Editing a minibinder against riboflavin kinase

The target is riboflavin kinase from Euryarchaeota.

Target sequence: MRSIMEVETLKRLALMGANKEQVSLSSSIFATSLGMSPQTAARRLSALEEDGYITRVVTPEGQKVRITEKGITCLKSEYRDYCSIFEDGGAPVMRGKVVTGLGEGQYYISLDGYRNQFNDKLGFDPYPGTLNVRLTEPFIPAEHEAVVIAGFKGENRTFGGCKCYPVRIKGVRAAIIRPDRTSYPPNLIEIIAPIKLRESLGLRDGDEVEVTLE

Starting binder sequence: MKEKSLEEIKKELKENLEYIKKNGLVLSGFTQMFYLSKLFGSDYDDLDEEKKKAYEEYEKIVKEYVEKLFK

Predicted complex (target, then binder):
């Protein structure tokens, strides 16, 4: 958990637009917005920079500040907490029905070129199979941070890359897996998990499920 | 050598499409990617132009089929 000071300072910078572009910053004006001395405001900016939440550039007119990806992630975590506090759904929840998929993604998931990357990048060893879900609303990959799984060469063929998006389904850690080339509509997803979801969760075709993006 | 000719690849693609449509199957994107890379012997980016064209034609037909299923 970042300090309360770091989160509040970062939020104020974002309200000035620093999450989207470099923002010119006056220490006195910024300190006023935080209700603190210019000295204290300068110290907090330095701490954010040291911790990797912002970058700064010194110019003849002062400093320009931009929030890093780490900083944006911090703010999104706070946003999700407030959603949990004040709304019924915190993290984005997708609803859909289990459908039959051709082949279920069986042993392809267990190929070392994929499996090693799943373990390293997702933190679990997937059951060799997929759960297919037809969503009521489309999954829009561009709105979410992807875990990239690189393609590789096997003995007699090349295997393509894919992207994974961490999710939870009925409390189970899982991931949406999406090939780099797909011809499918965004309302059809494939899910990998460390367990056989159909058996472990008692799922049948047509059953409704909720999938929560993390 | 076990590499299939373009004619053999096109025939197998046609048979696969007929099977999928006849049975009303939902083809997962990961399974499709694996099927195509196995059939063509390489990932899309490594294919020659004629094979890329056949690959793209298959993708277009599957897209249209799947869109009709979910309308």
């Amino acid at each position: 958990m970042r300090s309360i000071m770091e989160v509040e300072t970062l939020k104020r910078l974002a309200l000035m637009g620093a999450n989207k572009e470099q923002v010119s910053l006056s220490s006195s004006i910024f300190a006023t917005s935080l209700g603190m001395s210019p000295q204290t405001a300068a110290r907090r900016l330095s701490a954010l920079e040291e911790d990797g939440y912002i970058t700064r550039v010194v110019t003849p007119e002062g400093q320009k500040v931009r929030i890093t990806e780490k900083g944006i992630t911090c703010l999104k975590s706070e946003y999700r907490d407030y959603c949990s506090i004040f709304e019924d759904g915190g993290a984005p929840v997708m609803r859909g029905k289990v459908v039959t998929g051709l082949g279920e993604g069986q042993y392809y998931i267990s190929l070392d070129g994929y499996r090693n990357q799943f373990n390293d990048k997702l933190g679990f060893d997937p059951y060799p199979g997929t759960l297919n879900v037809r969503l009521t609303e489309p999954f829009i990959p561009a709105e979410h941070e992807a875990v990239v799984i690189a393609g590789f060469k096997g003995e007699n063929r090349t295997f393509g890359g894919c992207k994974c998006y961490p999710v939870r389904i009925k409390g189970v850690r899982a991931a949406i897996i999406r090939p780099d080339r797909t011809s499918y509509p965004p309302n059809l997803i494939e899910i990998i998990a460390p367990i056989k979801l159909r058996e472990s969760l008692g799922l049948r075709d047509g059953d409704e499920v909720e999938v929560t993006l993390e | 050598m076990k590499e299939k000719s373009l004619e053999e690849i096109k025939k197998e693609l046609k048979e696969n499409l007929e099977y999928i449509k006849k049975n009303g199957l939902v083809l997962s994107g990961f399974t499709q990617m694996f099927y195509l890379s196995k059939l063509f012997g390489s990932d899309y980016d490594d294919l020659d132009e004629e094979k890329k064209k056949a690959y793209e034609e298959y993708e277009k037909i599957v897209k249209e089929y799947v869109e009709k299923l979910f309308k």

Every structure and binding outcome described here comes from computational prediction, not from experiment.

Round 1. Problem: Binder D43 lies in a loop and has no contacts that can be trusted, because the starting design has no reliable position on the target. What does D43→H do?

Solution: The predicted effect is neutral, and the starting design remains the running best. H43 rests against target T158 and G160, but this contact brings no evident advantage.

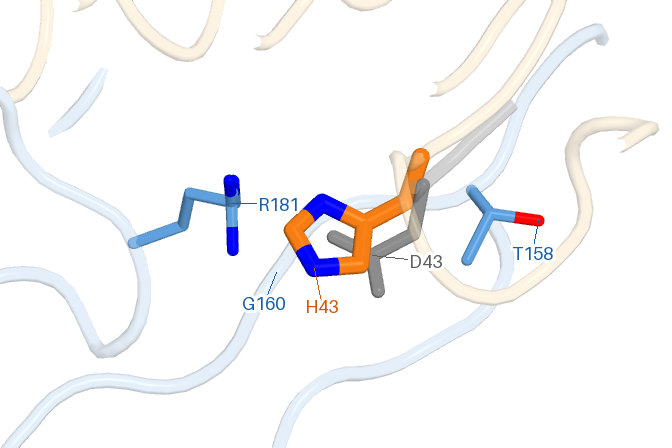
Binder edit D43→H near target T158, G160 and R181, with the old side chain gray, the new one orange and target residues blue. Here and below, any dashes link polar atoms that lie close in one sampled model; the description keeps to bonds found in a majority of the models.

Round 2. Problem: Binder E59 and V66, both in helix 3, have no established partners. How does E59→D/V66→Y fare?

Solution: It ranks about the same and is not kept. With a shorter acid and a larger, aromatic side chain, the binder's placement is still uncertain.

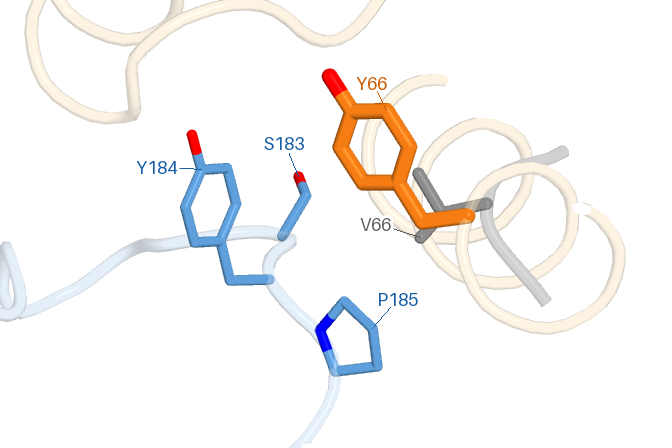
Binder edit V66→Y near target S183, Y184 and P185.

Round 3. Problem: What follows from Y19→W, which enlarges an aromatic residue with no known target contacts in binder helix 1?

Solution: Predicted binding is essentially unchanged, so Y19 stays. The larger ring does not settle the binder on the target.

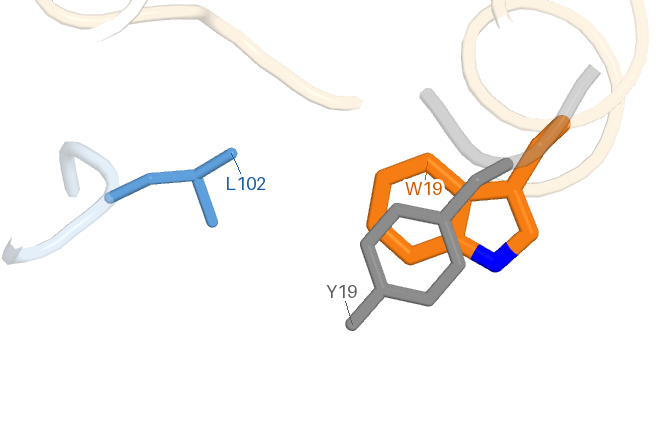
Binder edit Y19→W, shown with target L102.

Round 4. Problem: Binder S28 is a loop residue whose contacts cannot yet be assigned. Does S28→N matter?

Solution: The edit is computed to be neutral and is dropped. N28 lies against target Y184, L188 and E190, though the design gains nothing apparent from it.

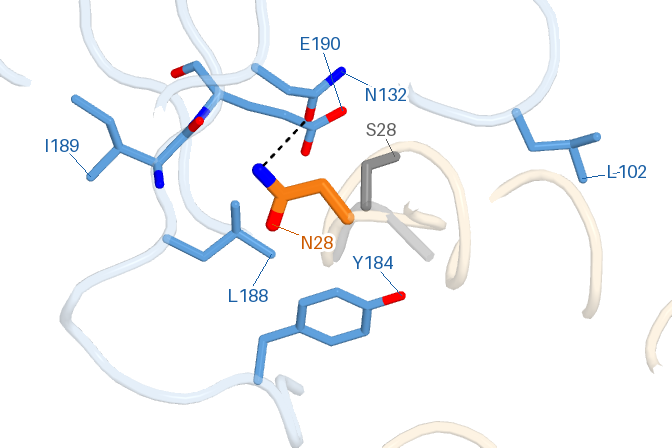
Binder edit S28→N among target L102, N132, Y184, L188, I189 and E190.

Round 5. Problem: S37→G removes a small polar side chain, with no defined partner, from binder helix 2. What is the result?

Solution: The design ranks level with the running best, and S37 is retained. Glycine adds flexibility but no contact surface, and the binding mode remains unresolved.

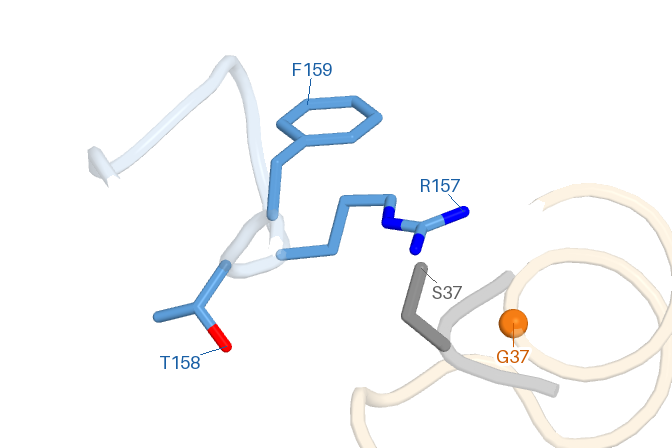
Binder edit S37→G near target R157, T158 and F159.

Round 6. Problem: Neither G29 nor F34 in binder helix 2 has dependable contacts. What happens with G29→S/F34→S?

Solution: No real change in affinity is expected, and both edits are discarded. The two serines leave the binder without a credible placement.

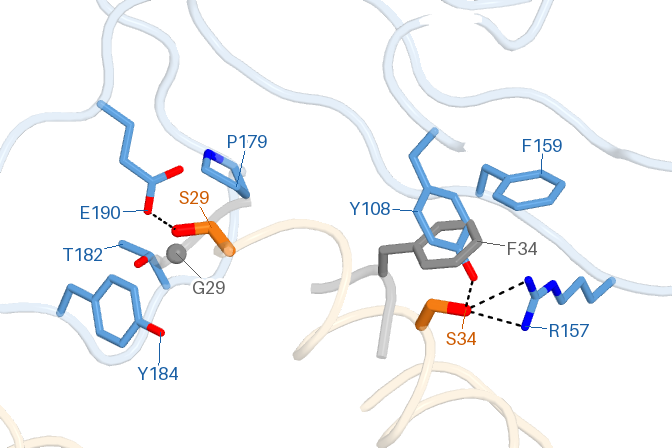
Binder edits G29→S/F34→S with target Y108, R157, F159, P179, T182, Y184 and E190.

Round 7. Problem: Binder I20, in helix 1, also lacks an identifiable partner. What is the effect of its isomer, in I20→L?

Solution: The ranking hardly moves, and the starting design is still the running best. Shifting the side-chain branch point yields no trustworthy interface.

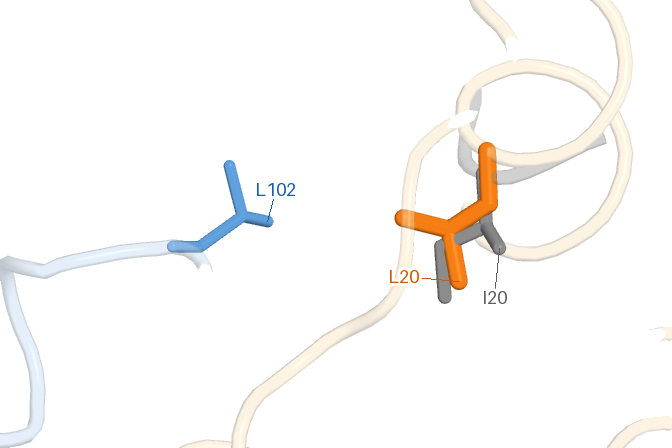
Binder edit I20→L, shown with target L102.

Round 8. Problem: F34→L exchanges an aromatic ring in binder helix 2, so far without assignable contacts, for an aliphatic side chain. How does the design respond?

Solution: It ranks better and becomes the running best. The binder now has a credible position, with L34 against target Y108 and Y114. A medium-sized hydrophobic group may fit these tyrosines more easily than phenylalanine, while offering surface that the serine of round 6 lacks.

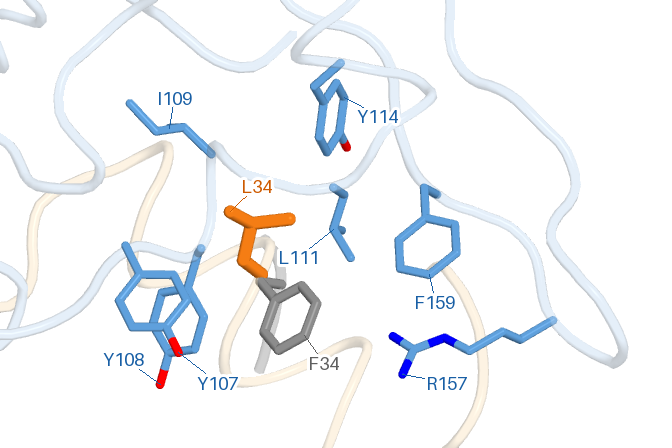
Binder edit F34→L with target Y107, Y108, I109, L111, Y114, R157 and F159.

Round 9. Problem: Binder G29, at the start of helix 2, only grazes target P179, T182, Y184 and E190. What does G29→P do?

Solution: The edit is computed to be favorable and is carried forward. P29 nestles against target P179, Y184, L188 and E190, and binder L25 picks up target L102. Binder F30 loses target C162, and hydrogen bonds from binder T31 to target E190 and binder D43 to target G160 disappear. Proline is well tolerated at the start of a helix, and its ring probably supplies rigidity and nonpolar surface that glycine and serine cannot.

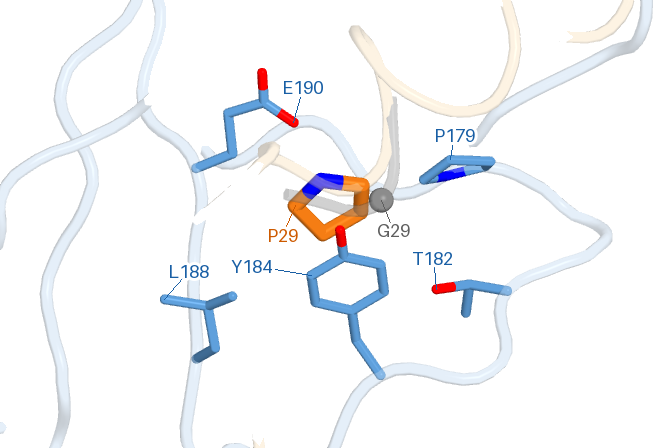
Binder edit G29→P with target P179, T182, Y184, L188 and E190.

Round 10. Problem: Binder F70, near the end of helix 3, contacts target R134, P185, N187 and L188. How does F70→L compare?

Solution: It is a better predicted binder and takes over as the running best. L70 keeps target R134, P185 and L188, trades N187 for V99, and makes a backbone hydrogen bond to R134. Binder L25 also reaches target G101. The smaller side chain may let the helix end sit more snugly on this largely nonpolar patch.

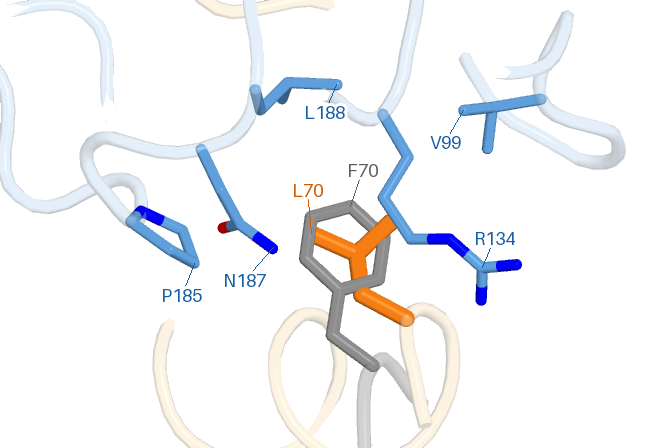
Binder edit F70→L with target V99, R134, P185, N187 and L188.

Round 11. Problem: In binder helix 2, F30 touches target I109, Y114 and I177 while its backbone hydrogen-bonds to target E190, and L34 touches target Y108 and Y114. What comes of F30→H/L34→F?

Solution: The predicted effect is strongly negative, and neither edit is kept. H30 retains target I177 and the backbone bond, meets Y108, R178 and P179, and adds a hydrogen bond to E190, but leaves I109 and Y114. F34 also leaves target Y114, lying against E104, Y107, Y108 and R157. The binder loop before helix 2 shifts its backbone pairing from target G101 to L102. Lost hydrophobic packing is a plausible cause, though this round cannot separate the two edits.

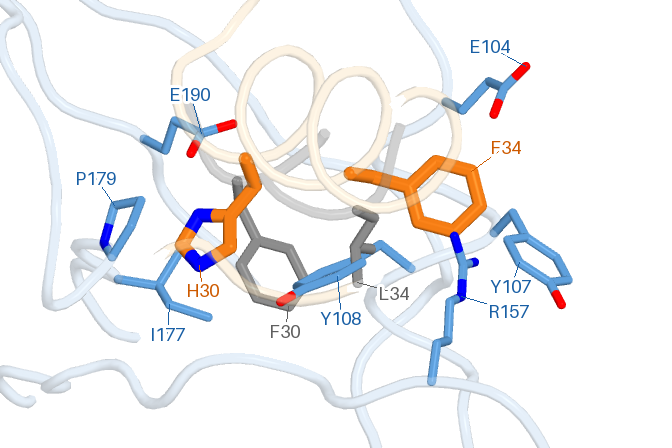
Binder edits F30→H/L34→F with target E104, Y107, Y108, R157, I177, P179 and E190.

Round 12. Problem: Binder loop residue D46 touches and hydrogen-bonds to target T158, while binder L70 sits on target V99, R134, P185 and L188. What does D46→Y/L70→F do?

Solution: It ranks far worse, leaving the running best in place. Y46 touches target T158 without the hydrogen bond, and F70 keeps R134 and L188 but loses V99 and P185. Binder Q32 also loses its hydrogen bond to target Y184. Round 10 suggests that phenylalanine contributes to the decline, but the share due to Y46 is unknown.

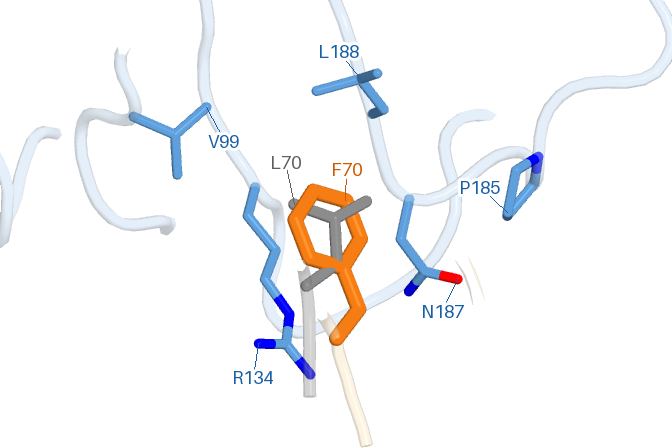
Binder edit L70→F with target V99, R134, P185, N187 and L188.

Round 13. Problem: What happens with F30→H alone, replacing the binder ring that lies against target I109, Y114 and I177?

Solution: The edit is expected to reduce affinity sharply and is rejected. The binder no longer has a reliable placement. Histidine is probably too small and polar for this hydrophobic site, and this edit could be enough to account for round 11.

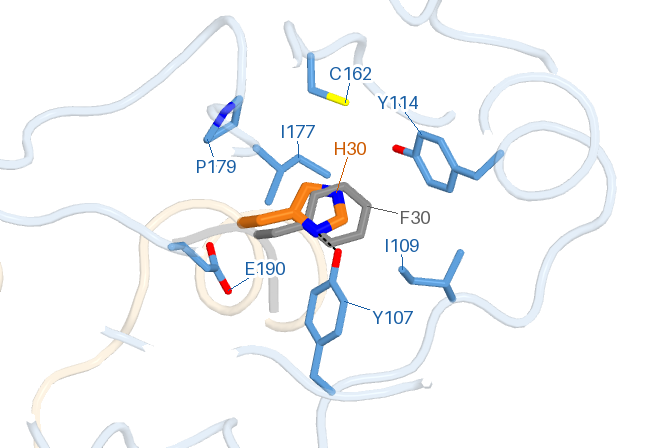
Binder edit F30→H with target Y107, I109, Y114, C162, I177, P179 and E190.

Round 14. Problem: Binder Q32, in helix 2, both touches and hydrogen-bonds to target Y184. How does Q32→W fare?

Solution: It is a poorer predicted binder, so Q32 stays. W32 still touches target Y184, but the hydrogen bond is gone. Binder V26 moves its backbone pairing from target G101 to T100, and binder L70 loses target V99. The bulky ring may disturb the neighboring loop as well as costing a polar contact.

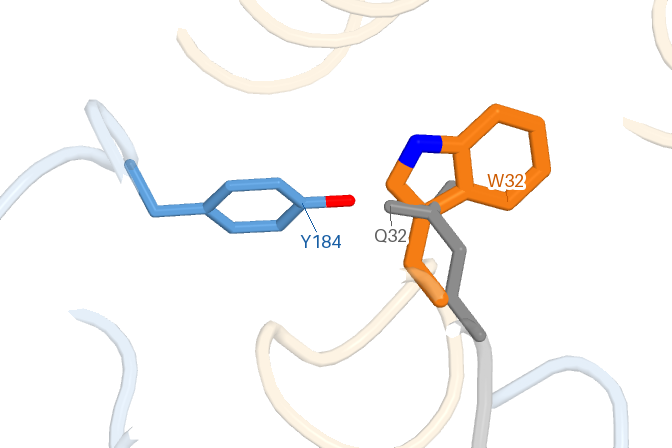
Binder edit Q32→W beside target Y184.

Round 15. Problem: Binder loop residue L25 touches target G101, and S37 in binder helix 2 hydrogen-bonds to the backbone of target T158. What is the effect of L25→T/S37→Q?

Solution: The pair is expected to enhance affinity, and both edits are kept. T25 still touches target G101. Q37 gives up the serine's bond, but lies against target F159 and hydrogen-bonds to Y114 and the backbone of G160. Glutamine's longer reach may explain the gain, although neither edit is tested alone.

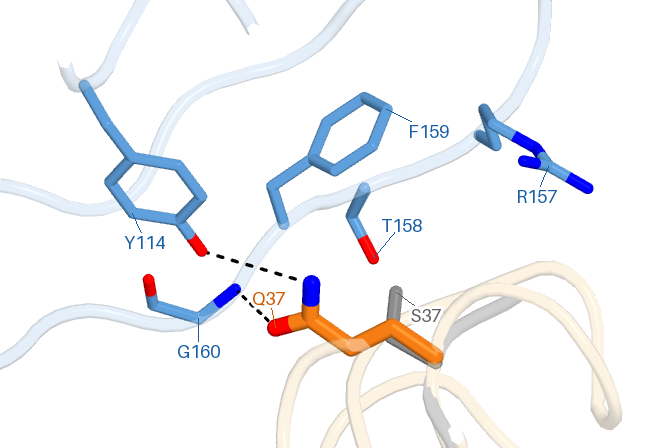
Binder edit S37→Q with target Y114, R157, T158, F159 and G160.

The best design overall is that of round 15, carrying L25→T/G29→P/F34→L/S37→Q/F70→L. It ranks far better than the start, and its interface is predicted with confidence.

Final binder sequence: MKEKSLEEIKKELKENLEYIKKNGTVLSPFTQMLYLQKLFGSDYDDLDEEKKKAYEEYEKIVKEYVEKLLK

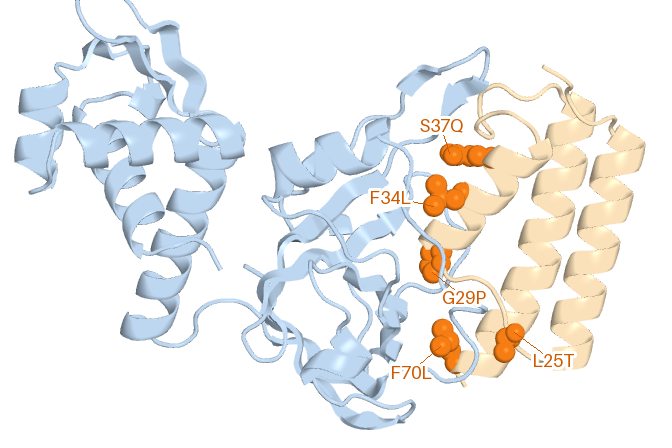
The final complex, with the target pale blue, the binder pale orange and the side chains that differ from the start as orange spheres.

For this target, the predictions favor a hydrophobic center on binder helix 2: proline at 29 against target P179, Y184 and L188, phenylalanine at 30 against target I109, Y114 and I177, and leucine at 34 against target Y114. They also favor leucine at binder position 70, on target V99, R134, P185 and L188.

Polar contacts surround this center. Binder Q32 hydrogen-bonds to target Y184, and Q37, supported only together with T25, to target Y114 and G160. Further contacts in the final model, whose individual worth is not established, include the backbone of binder V26 pairing with target G101 and G103, binder S28 bonding to target E190, binder S42, D43 and D46 bonding to target T158, and a salt bridge from binder E59 to target R181.

The predictions argue against histidine at binder position 30, tryptophan at 32, and phenylalanine at 34 or 70. At the last three sites, a well-fitting side chain appears to serve better than a larger one.